# Fitting a minibinder to a response regulator receiver protein

The surface this binder covers lies on a response regulator receiver protein from Rubinisphaera. Helices and neighboring loops present a patch of hydrophobic side chains, with polar and charged ones alongside.

Target sequence: MARILIVDDEPIYRRCLEHALSRHGYEVDLADAPASAVESVLRSNPDLMICDWCLGAGVTGLDVRNALADVSLKSIAITGMTDLSLLEQASDAFDSLLFKPFTIEQLLKLVDSMLAEGSNKIADNVIVESTGTTE

Starting binder, 83 residues: MSSEELERDLLELIIDLLKDAKDPEEAVRIFKAYISFYGDGPYYKQFIEFVSEDHPEVRPILKSIEKYLDEEEYKLLKKYLNQ

All structures and binding effects here, however plausible, are computed rather than measured. Each variant mutates the binder that is currently the running best, beginning with the starting design.

## 1. Y38E

Is the Y38E variant's predicted binding stronger or weaker?

Result: Stronger. The starting binder has no reliable placement, whereas this one settles with E38, in helix 2, grazing target P101 and F102. Such light contact hardly explains the gain. Y38E is carried forward.

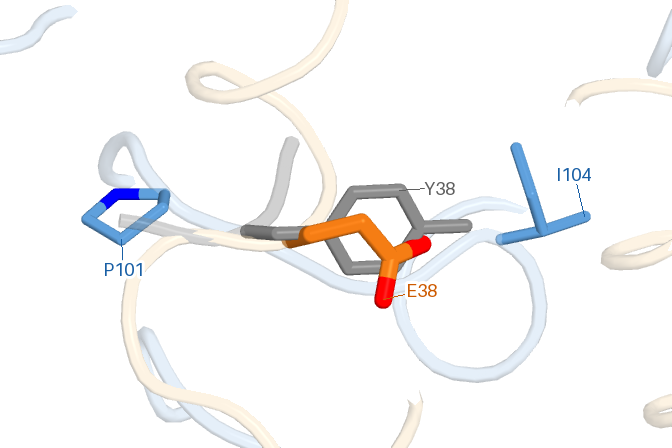
Y38E near target P101 and I104, with the old side chain gray, the new one orange and target residues blue. The close-ups each come from a single predicted structure, whose polar contacts are dashed; the discussion ignores those that don't recur across predictions.

## 2. R29G

Suppose R29G is present: is a poorer binder predicted?

Result: Yes, far poorer. Binder R29, in helix 2, brushes target E10 and I12; with glycine, the pose becomes uncertain. Lost attraction to E10 may contribute. R29 stays.

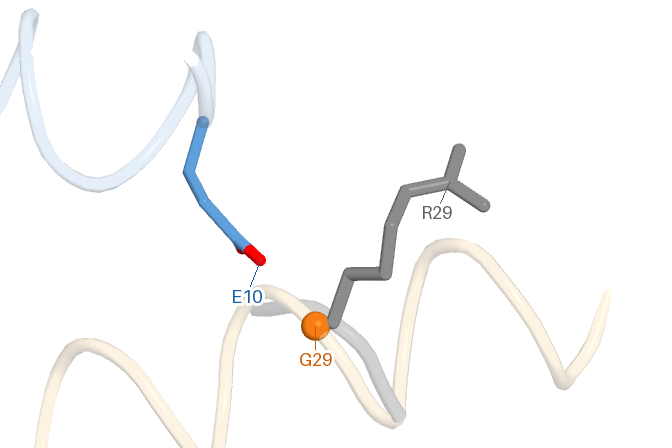
R29G beside target E10.

## 3. E7P and A33P

Is it true that E7P with A33P leaves predicted binding unaffected?

Result: No, it drops sharply. Binder E7 (helix 1) hydrogen-bonds to the target's I104 backbone, and binder A33 (helix 2) rests against target I12 and Y13. Proline could distort either helix. The variant lacks a dependable pose and is dropped.

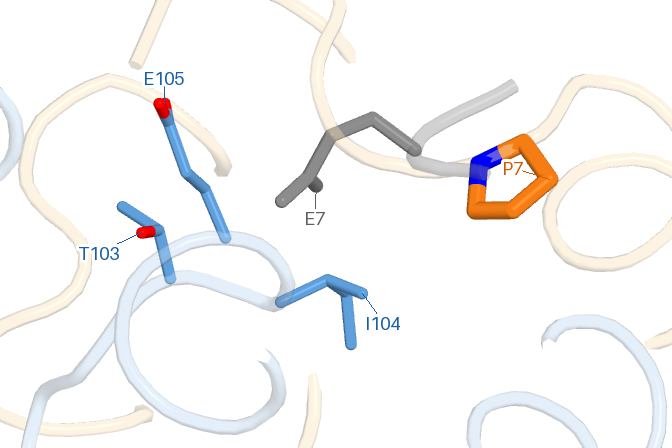
E7P, laid onto the earlier pose, with target T103, I104 and E105.

## 4. I14Y

Would you expect I14Y to help the binder engage its target?

Result: No, it is predicted to hinder engagement greatly. Binder I14, in helix 1, just reaches target C16. Tyrosine leaves the placement unresolved, perhaps because its ring is too bulky. I14 stays.

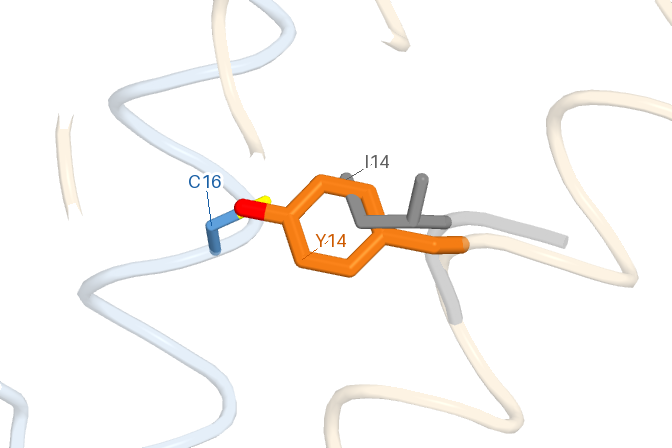
I14Y beside target C16.

## 5. D9Y

What does D9Y do to affinity?

Result: Predicted affinity falls steeply. Binder D9, in helix 1, lies against target H19 and R23, hydrogen-bonding to the histidine and salt-bridging the arginine. Neutral tyrosine cannot form that bridge, which may be why no clear pose emerges. D9 stays.

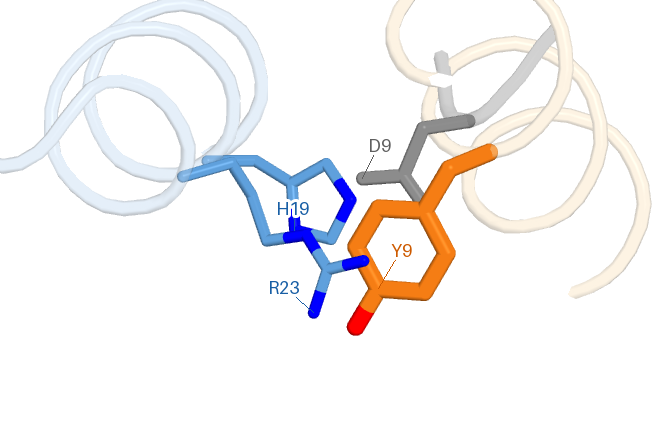
D9Y, laid onto the earlier pose, with target H19 and R23.

## 6. E7V, G39I and Y43L

With E7V, G39I and Y43L, is modelled binding stronger or weaker?

Result: Much weaker. Valine cannot make binder E7's hydrogen bond. In the binder's loop, G39 skims target P101 and Y43 leans on target T103. The variant has no settled placement and is discarded, with no mutation individually to blame.

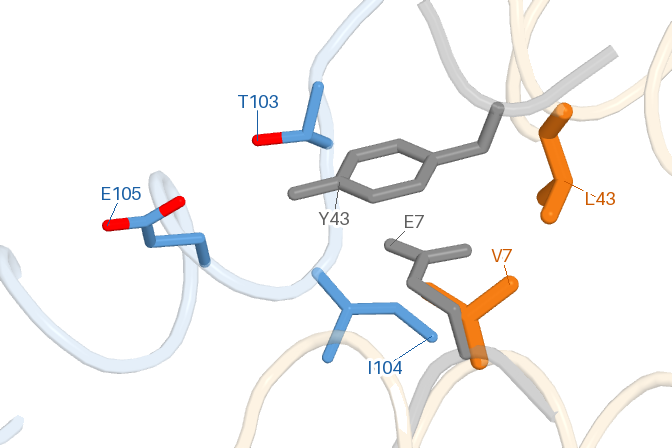
E7V and Y43L with target T103, I104 and E105.

## 7. E7I and D9E

Suppose the binder carries E7I and D9E: is it predicted to bind more poorly?

Result: Yes, more poorly. Isoleucine cannot hydrogen-bond to target I104, while glutamate lengthens the acid that meets target H19 and R23. Either could account for the now uncertain pose. Neither is kept.

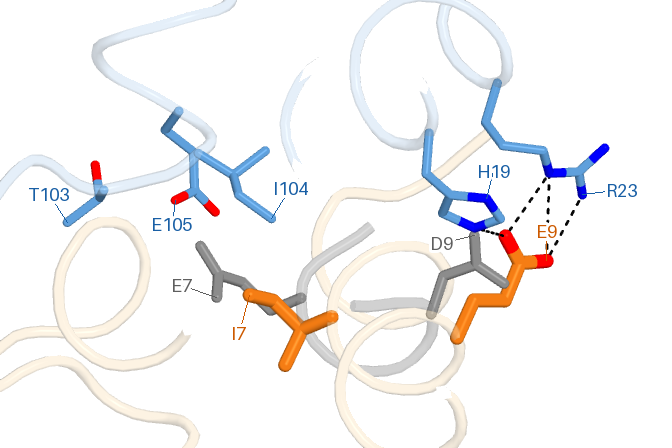
D9E and E7I with target H19, R23 and I104.

## 8. L17V and A33G

Is it true that L17V with A33G makes no difference to binding?

Result: No, predicted binding falls greatly. Binder L17 (helix 1) grazes target I12 and R15, and binder A33 meets target I12 and Y13. Both replacements are smaller and less favorable in helices, possibly explaining the unresolved placement. Both are dropped.

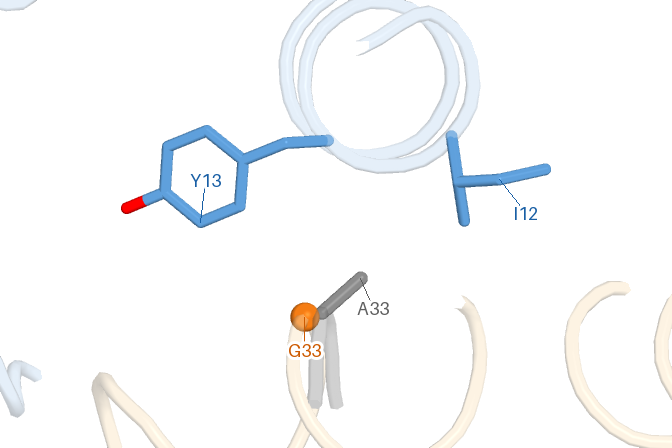
A33G, laid onto the earlier pose, with target I12 and Y13.

## 9. S3N, L13I and L17I

Should S3N, L13I and L17I together help engagement?

Result: No, modelled engagement suffers badly. Along binder helix 1, L13 nestles against target C16 and H19, while S3 (near target E105) and L17 touch only lightly. Isoleucine's branching near the backbone may fit poorly, though no mutation is isolated. No reliable pose remains, and the running best stands.

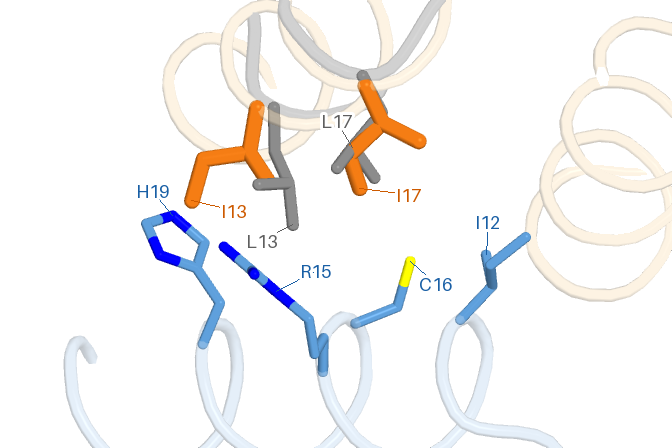
L13I and L17I with target I12, R15, C16 and H19.

## 10. P42E

How does P42E affect affinity?

Result: Predicted affinity decreases. Neither residue at this loop position holds a target contact, but binder S36 loses its packing against target Y13. Proline's rigidity may help position nearby residues. P42 stays.

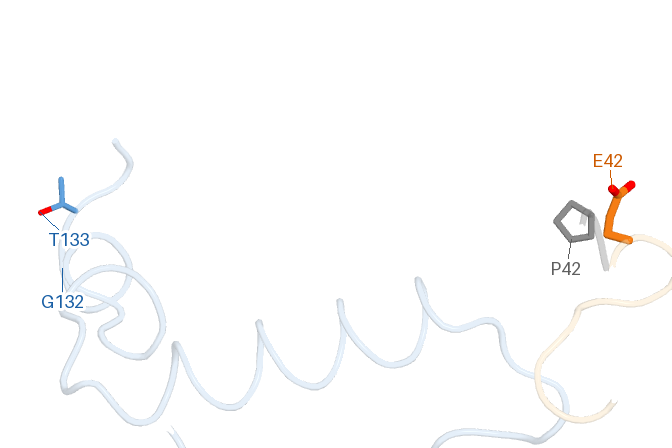
P42E with target G132 and T133.

## 11. R29Y

Which word suits R29Y's predicted binding, stronger or weaker?

Result: Weaker, by far. Like glycine, tyrosine leaves the pose in doubt. With both small and large replacements losing, arginine's positive charge near target E10 probably matters. R29 stays.

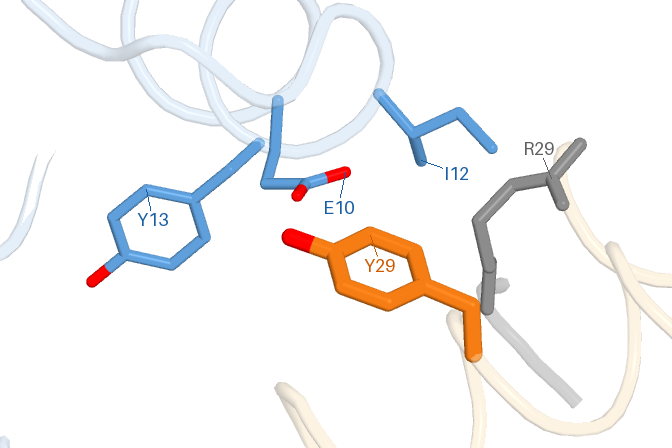
R29Y with target E10, I12 and Y13.

## 12. D20E

Suppose D20E is present: does the modelled binder become poorer?

Result: No, better. Neither acid at this helix 1 position consistently touches the target, so contacts do not explain the gain. Glutamate's greater helix preference might. This becomes the running best.

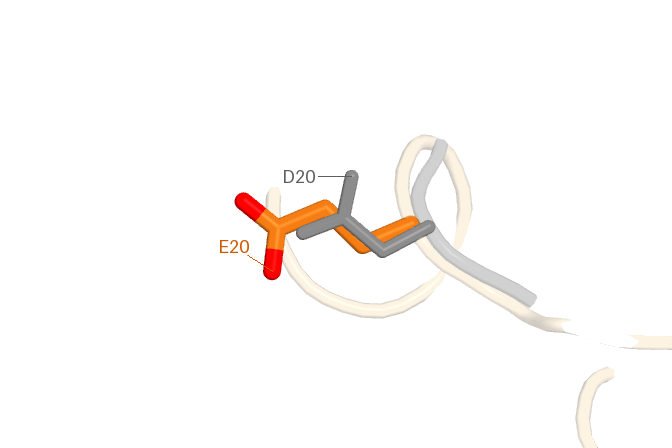
D20E, with no target residue close enough to draw.

## 13. S3A, I30V and I35L

Is it true that S3A, I30V and I35L leave binding unchanged?

Result: No, predicted binding rises. Binder position 3 trades a hydrogen bond to target E105 for packing, and binder L6 now meets E105 too. In binder helix 2, V30 still sits against target I12, and L35 still brushes target P101. Credit cannot be divided, and all three are carried forward.

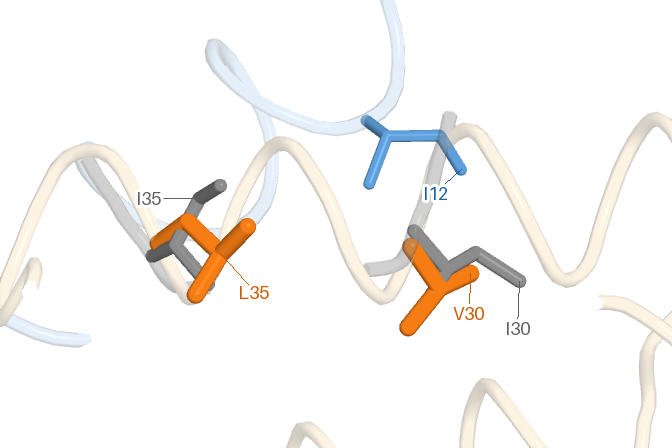
I30V and I35L with target I12.

## 14. L17E

Would you expect L17E to aid engagement?

Result: No, predicted engagement is far worse. Binder L17 only skims target I12 and C16, whereas glutamate presses against I12 and salt-bridges target R15. Binder A33 also gains contact with I12. However, binder L6 leaves target E105 and L108 for R23, and binder D9 loses its hydrogen bond to target H19. The new bridge seemingly costs a better fit elsewhere. L17 stays.

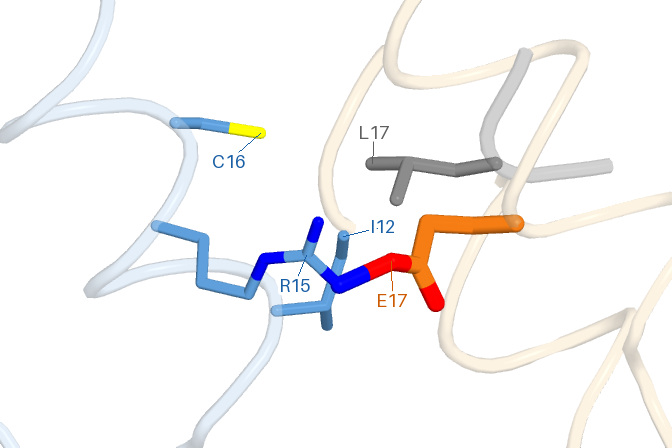
L17E with target I12, R15 and C16.

## 15. A3K and L10A

What effect do A3K and L10A have on affinity?

Result: Computed affinity drops sharply. In binder helix 1, A3 contacts target E105, and L10 lies against target C16 and I104. Shrinking that leucine may leave a hydrophobic gap, though lysine could also contribute. The variant finds no firm placement and is discarded.

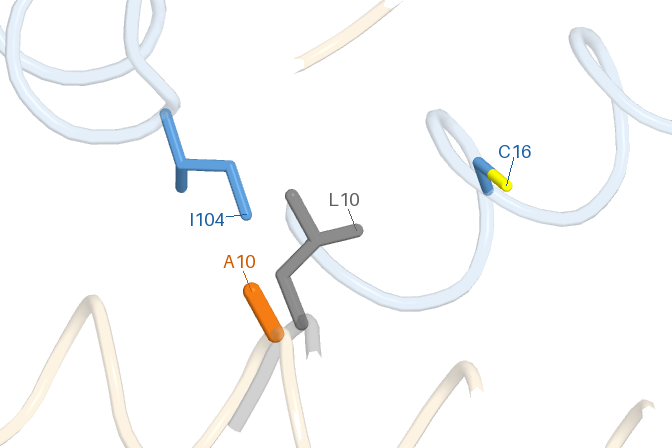
L10A with target C16 and I104.

## 16. D9E

With D9E alone, is predicted binding stronger or weaker?

Result: Weaker. Glutamate preserves the interactions with target H19 and R23. Yet binder L6 loses target E105 and L108, binder Y43 loses target T103, and binder M1 and L6 now meet R23. The longer side chain may shift the whole binder. D9 stays.

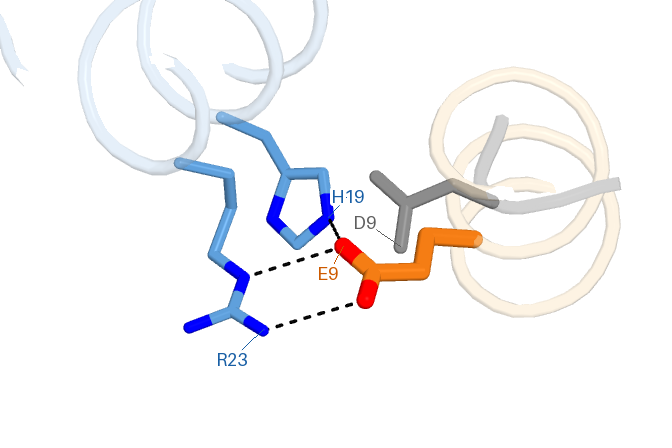
D9E with target H19 and R23.

## 17. A3G and K32R

Suppose A3G and K32R are present: is a poorer binder expected?

Result: No, a better one is predicted. Binder G3 merely grazes target E105, where alanine packs, and position 32 in helix 2 has no lasting target contact with either side chain. Contacts explain neither the gain nor which mutation supplies it. Both are kept.

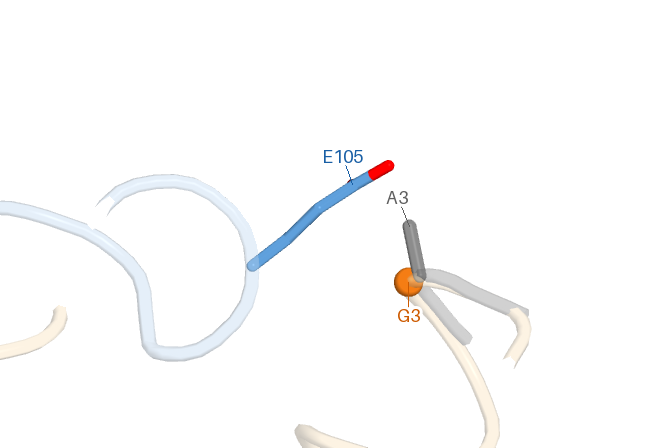
A3G beside target E105.

## What this target wants

Variant 17 is the overall best, predicted to bind far better than the start. It carries S3G, D20E, I30V, K32R, I35L and Y38E.

Final sequence: MSGEELERDLLELIIDLLKEAKDPEEAVRVFRAYLSFEGDGPYYKQFIEFVSEDHPEVRPILKSIEKYLDEEEYKLLKKYLNQ

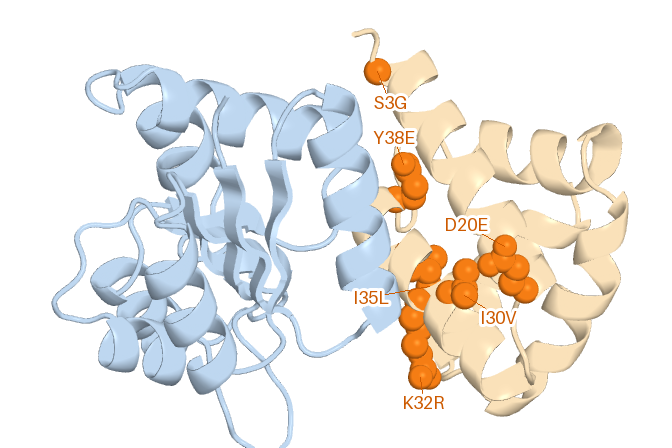
The final complex, with the target pale blue, the binder pale orange and side chains differing from the start as orange spheres.

The predictions favor hydrophobic side chains across the center of this confidently modelled interface. From binder helix 1, L6 covers target I104, E105 and L108, L10 covers target C16 and I104, and L13 covers target C16 and H19. From binder helix 2, aromatic F37 meets target Y13, C16, L17, F102 and I104, while compact V30 and A33 fit target I12 and Y13, respectively. Binder S36 shares a backbone hydrogen bond with target F102, and binder P42 and Y43 rest on target T103.

Around this patch, the predictions favor a short acid at binder position 9 for target H19 and R23, and arginine at binder position 29 for target E10. Glutamate is preferred over the starting residues at binder positions 20 and 38.

They disfavor tyrosine at binder position 14, glutamate at 17 or 42, and the tested replacements of D9 and R29. Changing binder E7, L10, L13 or A33 also looks risky, though that evidence comes only from combined mutations. Above all, they favor preserving the overall fit over adding an attractive contact that disturbs it.